Side-chain changes in a minibinder against a Sphingomonas ANTAR domain-containing protein

The starting design is a 79-residue minibinder that lays its second and third helices against a largely helical face of the target, an ANTAR domain-containing protein from Sphingomonas. All structures here are modelled, and every effect on binding is a prediction drawn from them.

Target sequence: MAGQCDEPLDDRGTEAATPLSTGTVSILSKADRLRDRAARLRSEAVNCVAIAVRERDQDHAARLIDEAVTLTRRSAELLAKK

Starting design: SKAEAVAALESFVRENARSNVSEAEIRQAVRLAYRALDRVEREGGSESKEPGVDVAFLIFLELMSDEDAETAKRIMREA

Modelled complex:
């Protein structure tokens, strides 16, 4: 049995929850944090674009687009981290 | 050239935009897409122009119907 949800490392008797998982979990946790941060940056870029295309002040719209490009670049850099 | 790229972008947007998008909105979107594509050059040469392309794509999605936008997103994911 297995509390299939509660104890990922003890009940595994199968490889699903165990030593490989411990090292893997640490790696996935870092990768998950980077992915989540990158996703937040992309979401912010999407918001900047949505505002910019509706903005009547052309200078403000241009600055929003510049920010969207910066956010998108930073997101890509996080995902490319070694 | 930049002029040819802008004309092509404008034609693409006009063909794919929702019917309720005004001429002013189309020109705004084209101007902003060009700015996004050009920004990398102004910062002194980047290894990649992909962020500007991604932003230009997002701009076009804002002018599309929900149906067309989902199709375009799917195509982008598969590429």
């Amino acid at each position: 049995m297995a509390g299939q949800c509660d104890e990922p490392l003890d009940d595994r008797g199968t490889e699903a929850a165990t030593p490989l998982s411990t090292g893997t979990v640490s790696i996935l946790s870092k990768a998950d944090r980077l992915r989540d941060r990158a996703a937040r940056l992309r979401s912010e870029a999407v918001n900047c674009v949505a505002i910019a295309v509706r903005e009547r002040d052309q200078d403000h719209a241009a600055r929003l687009i510049d920010e969207a490009v910066t956010l998108t670049r930073r997101s890509a850099e996080l995902l490319a981290k070694k | 050239s930049k002029a040819e790229a802008v004309a092509a972008l404008e034609s693409f947007v006009r063909e794919n935009a929702r019917s309720n998008v005004s001429e002013a909105e189309i020109r705004q979107a084209v101007r902003l897409a060009y700015r996004a594509l050009d920004r990398v050059e102004r910062e002194g040469g980047s290894e990649s122009k992909e962020p500007g392309v991604d932003v230009a794509f997002l701009i076009f999605l804002e002018l599309m119907s929900d149906e067309d936008a989902e199709t375009a997103k799917r195509i982008m994911r598969e590429a």

Binder residues L32, V55, L58 and I59 cover a nonpolar patch that includes target V46, V49, V53, I65 and V69, while binder P51 rests on target T72 and R73. Around this patch, binder Q28 hydrogen-bonds to the target backbone, and salt bridges join binder R35 and R39 to target D66, binder E43 to target R73, and binder E62 to target R54.

Each step alters the reference, meaning the best design so far, which is initially the starting design. Residues belong to the binder unless marked as the target's.

1. With R35Y and P51F, the predicted affinity falls. Y35 packs on target A62, I65 and D66 and hydrogen-bonds to D66, but lacks arginine's salt bridge and its bond to the target A62 backbone. F51 keeps the partners that proline had. The lost charge pairing is a plausible cause, although neither change is tested alone. The reference stands.

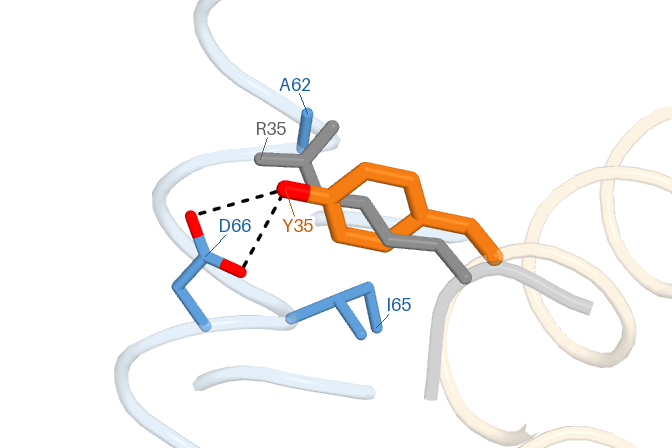
R35Y beside target A62, I65 and D66, with the old side chain in gray, the new one in orange and target residues in blue. Here and below, any dashes link polar atoms that lie close in one sampled model; the text follows the consensus of the predictions, so the two can differ.

2. With Q28K and I59M applied, binding is predicted to be greatly reduced. The variant has no reliable placement on the target, so only the former contacts offer clues. Q28 bonded to the backbone of target A52 and E55, and I59 sat on target V49, V53 and I65. Lysine may match that backbone poorly, or flexible methionine may fit less well than branched isoleucine. Both changes are dropped.

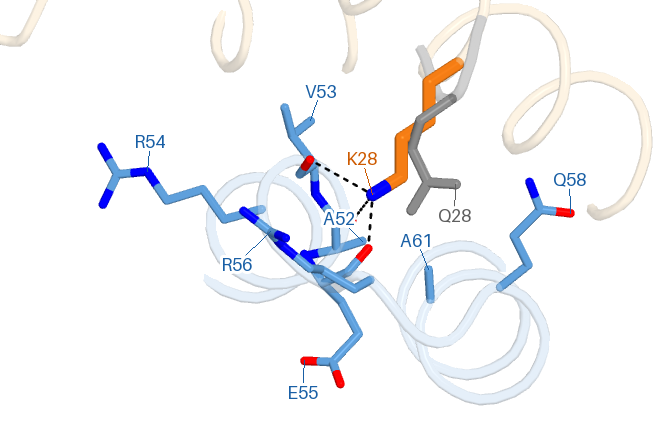
Q28K with target A52, V53, E55 and nearby residues.

3. Modelled binding after R31K and L32F deteriorates sharply. No dependable binding arrangement emerges. R31 only grazed target Q58, whereas L32 nestled among target A52, V53, A61 and I65, so an oversized ring at position 32 is the likelier problem. Neither change is kept.

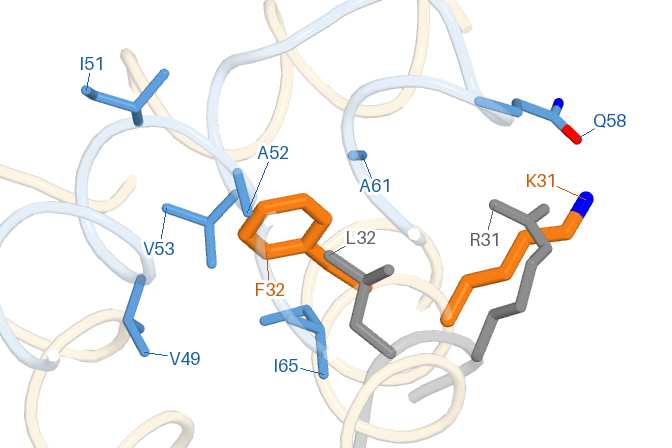
L32F and R31K, overlaid on the earlier design's pose, near target A52, V53, Q58, A61 and I65.

4. The prediction for R42Q and E62Y is a large loss in affinity. Position 42 has no stable contact with the target in either form. Y62 still packs on target A50 and V53 but forms no salt bridge to target R54. The missing charge, the bulky ring or an indirect effect of Q42 could each contribute. The reference is unchanged.

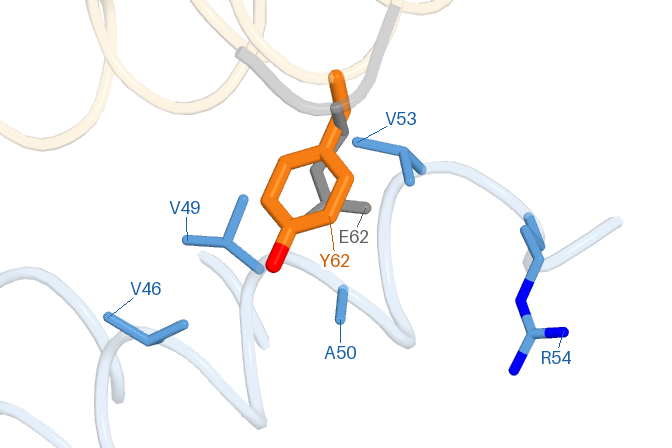
E62Y beside target A50, V53 and R54.

5. With Q28H and R35P, the computed affinity drops. H28 preserves the bonds to the target backbone and adds packing on target V53. P35 gives up arginine's hold on target A62 and D66, and proline also tends to distort a helix, so it is the more probable cause. The pair is discarded.

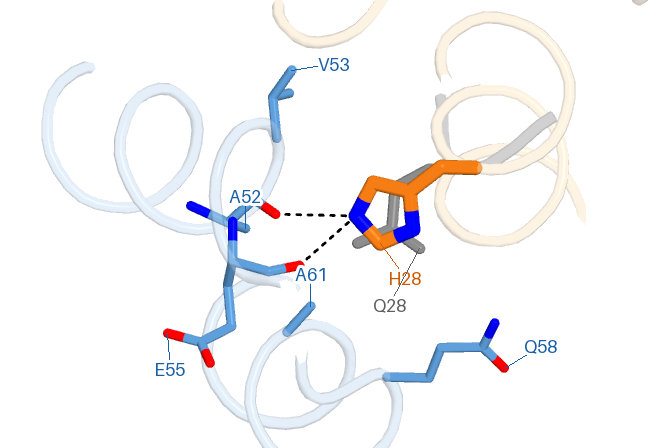
Q28H near target A52, V53 and E55.

6. With L58I and E62R applied, binding is expected to be much weaker. The complex cannot be modelled with confidence. L58 had packed on target V46 and V49, and E62 had paired with target R54. Arginine would bring like charges together there, which may explain the loss, though the altered branching at position 58 could also matter. The reference stays.

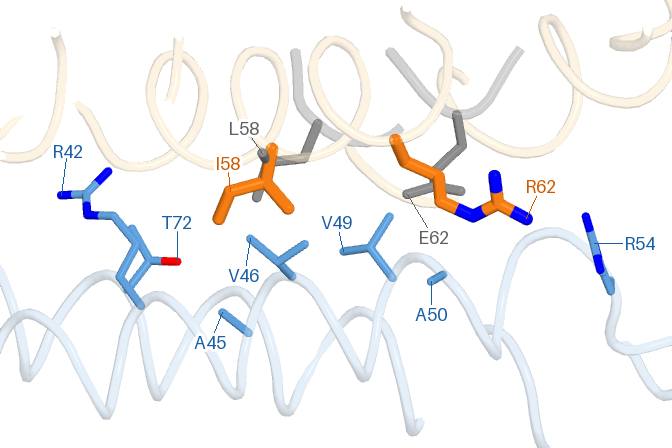
E62R and L58I with target V46, V49, A50 and R54.

7. Predicted binding after N20G and P51I improves. Loop position 20 makes no lasting target contact before or after. I51, in helix 3, packs on target T72 and R73 as proline did. Elsewhere, Q28 gains a hydrogen bond to target Q58, R35 reaches target I65 and V40 packs on target V69, while V55 leaves target I65. The helices may seat slightly better, but credit cannot be assigned to either change. This variant becomes the reference.

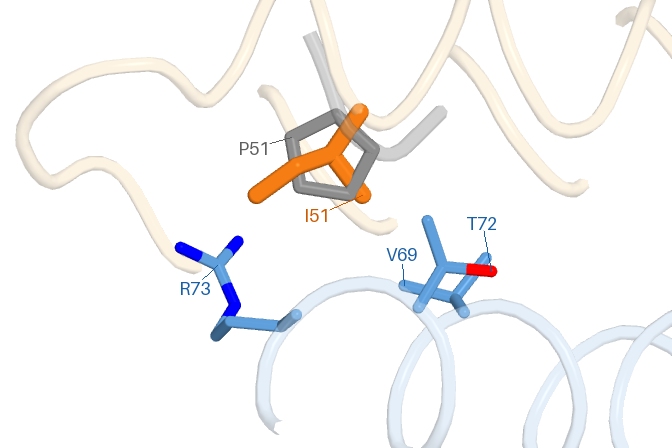
P51I beside target V69, T72 and R73.

8. For L32W and I59M, the models point to a large loss in affinity. W32 keeps target A61 and I65 but trades target A52 for A62, while M59 retains target V49 and I65. Hydrogen bonds from Q28 to the target A52 backbone and from R39 to target T70 disappear. As in step 3, an aromatic ring at position 32 may crowd the interface, but I59M has also accompanied a large predicted loss before. Neither is carried forward.

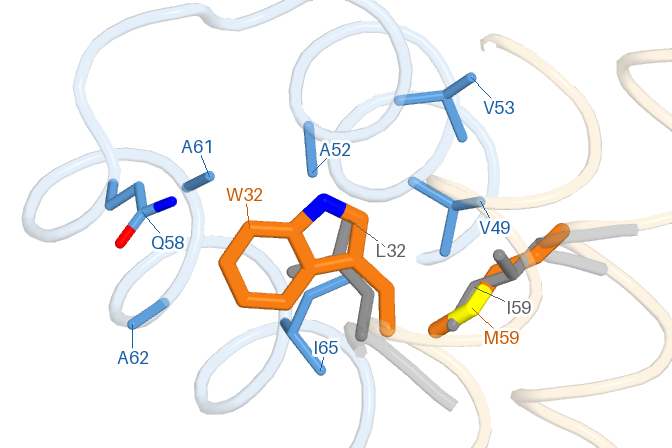
L32W and I59M against target V49, A52, A61, A62 and I65.

9. With S46P and E47N, the predicted affinity rises. Both lie in a loop, where position 46 only brushes target R73 and position 47 has no persistent contact, before or after. V40 loses its packing on target V69. The contacts do not explain the gain, though proline might stiffen the loop. Both changes enter the reference.

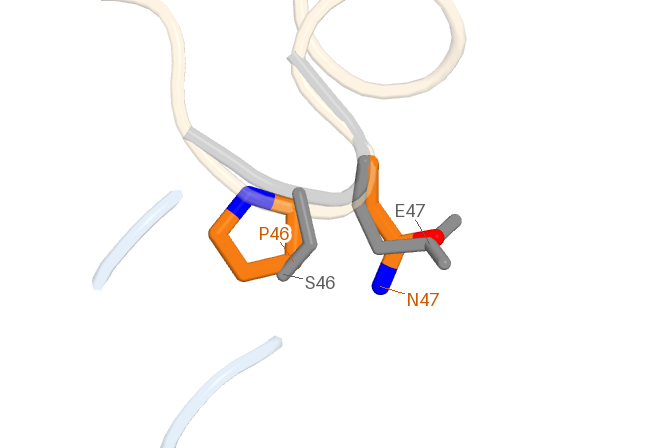
S46P and E47N, with no target residue close enough to be drawn.

10. With A36F and P46G applied, modelled binding is severely reduced. No trustworthy pose is found. A36 lay just within reach of target I65 and V69, where a phenyl ring may not fit, and glycine could loosen the loop near target R73. The reference is retained.

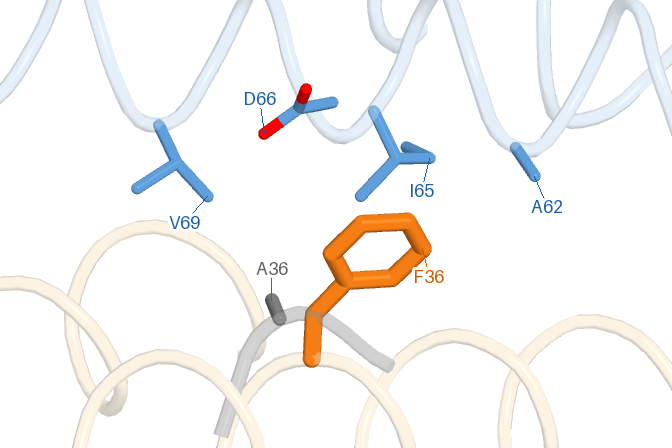
A36F near target A62, I65, D66 and V69.

11. Computed binding after V40I and L58E deteriorates. I40 packs on target V69, which valine scarcely reached. E58 stays on target V46 and V49 and adds a salt bridge to target R42, while V55 loses target A68. Placing a charge against nonpolar side chains may cost more than the new bridge returns. Both changes are set aside.

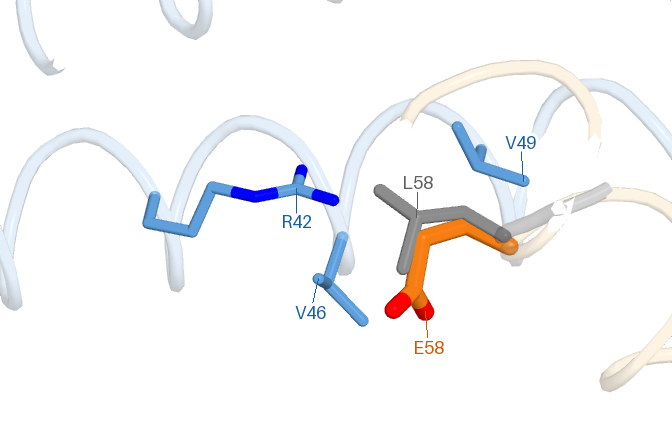
L58E beside target R42, V46 and V49.

12. The prediction for V30A and V40A is a gain in affinity. Position 30 has no consistent target contact in either form. V40 lay at the edge of target V69 and R73, whereas A40 hydrogen-bonds to target R73 through its own backbone. The smaller side chain may let that arginine approach, and alanine favors helix at both positions. Although R39 loses its bond to target T70, this variant becomes the reference.

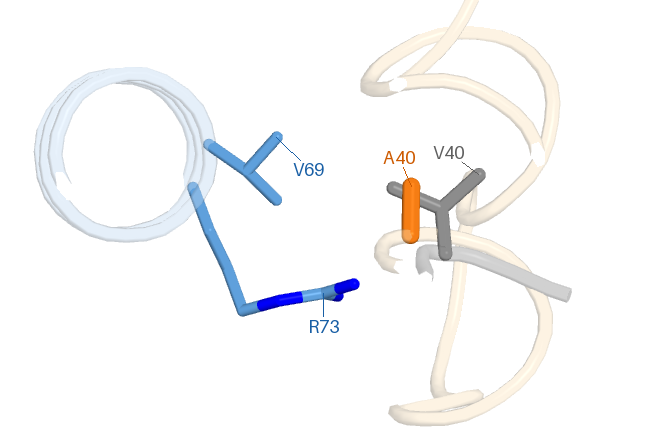
V40A near target V69 and R73.

13. With A40W and I59D, the expected affinity falls steeply. The binder finds no convincing position on the target. Tryptophan could block the approach of target R73 to the backbone at position 40, and aspartate would put a charge where I59 packed on target V49 and I65. Either might suffice, and neither is kept.

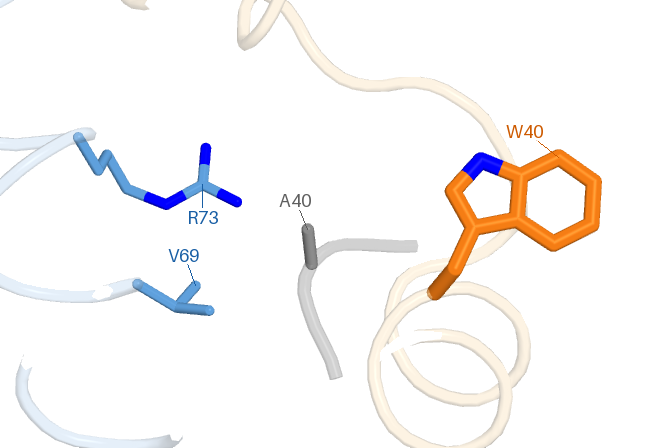
A40W, overlaid on the earlier design's pose, near target V69 and R73.

14. With R31Q and A36L applied, predicted binding is roughly maintained. Q31 skims target Q58 as arginine did, and L36 now packs on target I65. E25 gains a salt bridge to target R54, but L32 loses target V53 and R35 loses its contacts with target I65 and the A62 backbone. These shifts may cancel out. The reference stands.

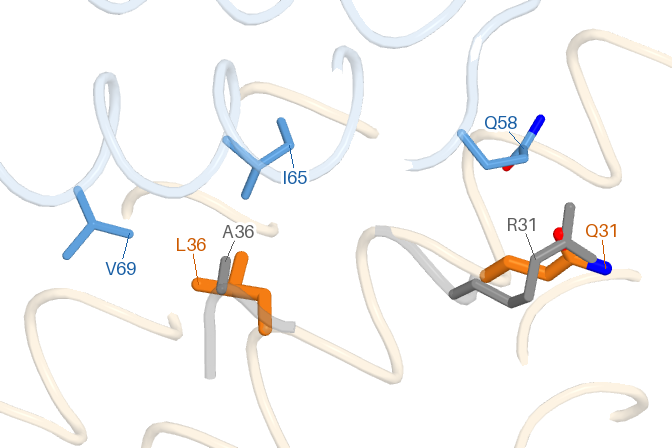
A36L and R31Q with target Q58, I65 and V69.

15. Modelled binding after P46A and L58F remains comparable. A46 loses proline's faint contact with target R73, while F58 keeps target V46 and V49 and extends to target R42. Position 58 appears to have room for a ring, and proline seems inessential at position 46. The variant is not adopted.

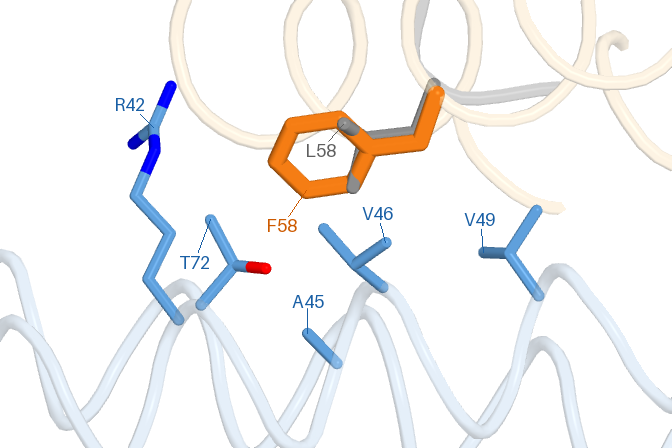
L58F beside target R42, V46 and V49.

16. For R39M and P46A, the models suggest no real difference in affinity. M39 packs on target D66 and V69 without arginine's salt bridge, A46 again stays off the target, and R35 loses target I65. That bridge seems dispensable, perhaps because R35 still pairs with target D66. The reference is unchanged.

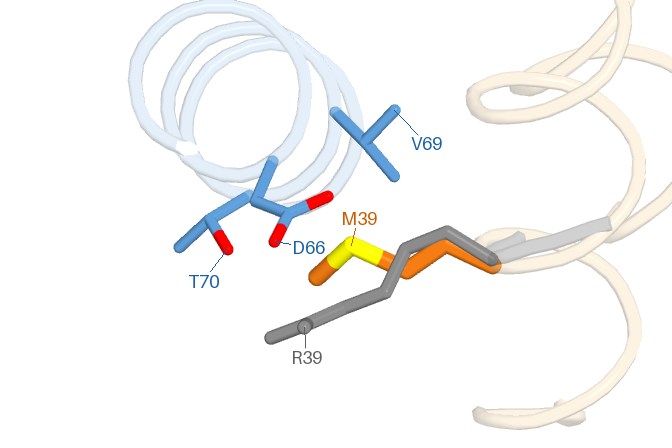
R39M near target D66, V69 and T70.

17. With L32I and E62Q, the predicted affinity stays about where it was. I32 holds target A52, V53 and I65 but not A61. Q62 loses the salt bridge to target R54, keeps target A50 and V53, and adds target V49. Q28 also gains contacts with target V53 and Q58. This suggests that the missing bridge alone does not account for step 4, and that similar size matters at both positions. The reference stays.

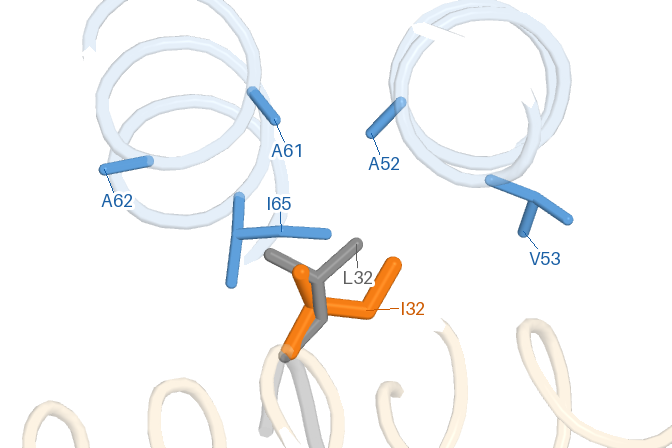
L32I among target A52, V53, A61, A62 and I65.

18. With A36P and E43L applied, binding is predicted to be greatly reduced. P36 packs on target I65 but places a proline within helix 2. L43 only grazes target V69 and R73, without glutamate's salt bridge. The A40 backbone bond to target R73 and the packing of R39 on target V69 also vanish. A distorted helix, a weaker hold on target R73, or both may be responsible. The changes are dropped.

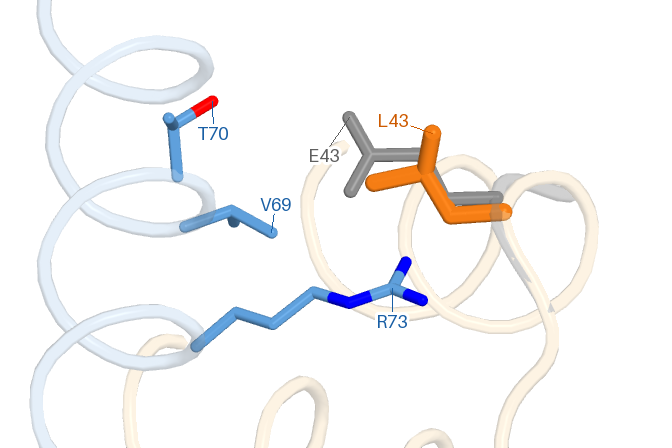
E43L near target V69, T70 and R73.

The best design overall is the reference from step 12, carrying N20G, V30A, V40A, S46P, E47N and P51I. It is predicted to bind far better than the starting design, and its interface is modelled with confidence.

Final design: SKAEAVAALESFVRENARSGVSEAEIRQAARLAYRALDRAEREGGPNSKEIGVDVAFLIFLELMSDEDAETAKRIMREA

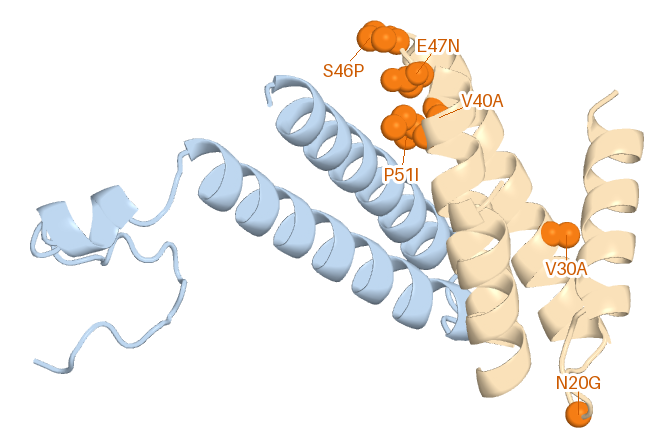
The final complex, with the target in pale blue, the binder in pale orange and side chains that differ from the start as orange spheres.

Against this target, the predictions favor a nonpolar center of moderately sized side chains: leucine or isoleucine at binder position 32, valine at 55, isoleucine at 59, and leucine or phenylalanine at 58. At the rim, they favor glutamine at 28 against the target backbone and arginine at 35 facing target D66. The final design surrounds target R73 with packing from I51, a salt bridge from E43, and backbone bonds from the small residues A40 and G44. Positions 39 and 62 appear to tolerate the uncharged, similarly shaped methionine and glutamine, respectively.

The predictions disfavor aromatic rings at binder positions 32, 36, 40 and 62, acidic residues at 58 and 59, methionine at 59, arginine at 62 opposite target R54, and proline within helix 2. Because the changes came in pairs, each of these assignments is an inference. The predicted gains come from the rim, the loops and positions off the interface, with the nonpolar center left intact.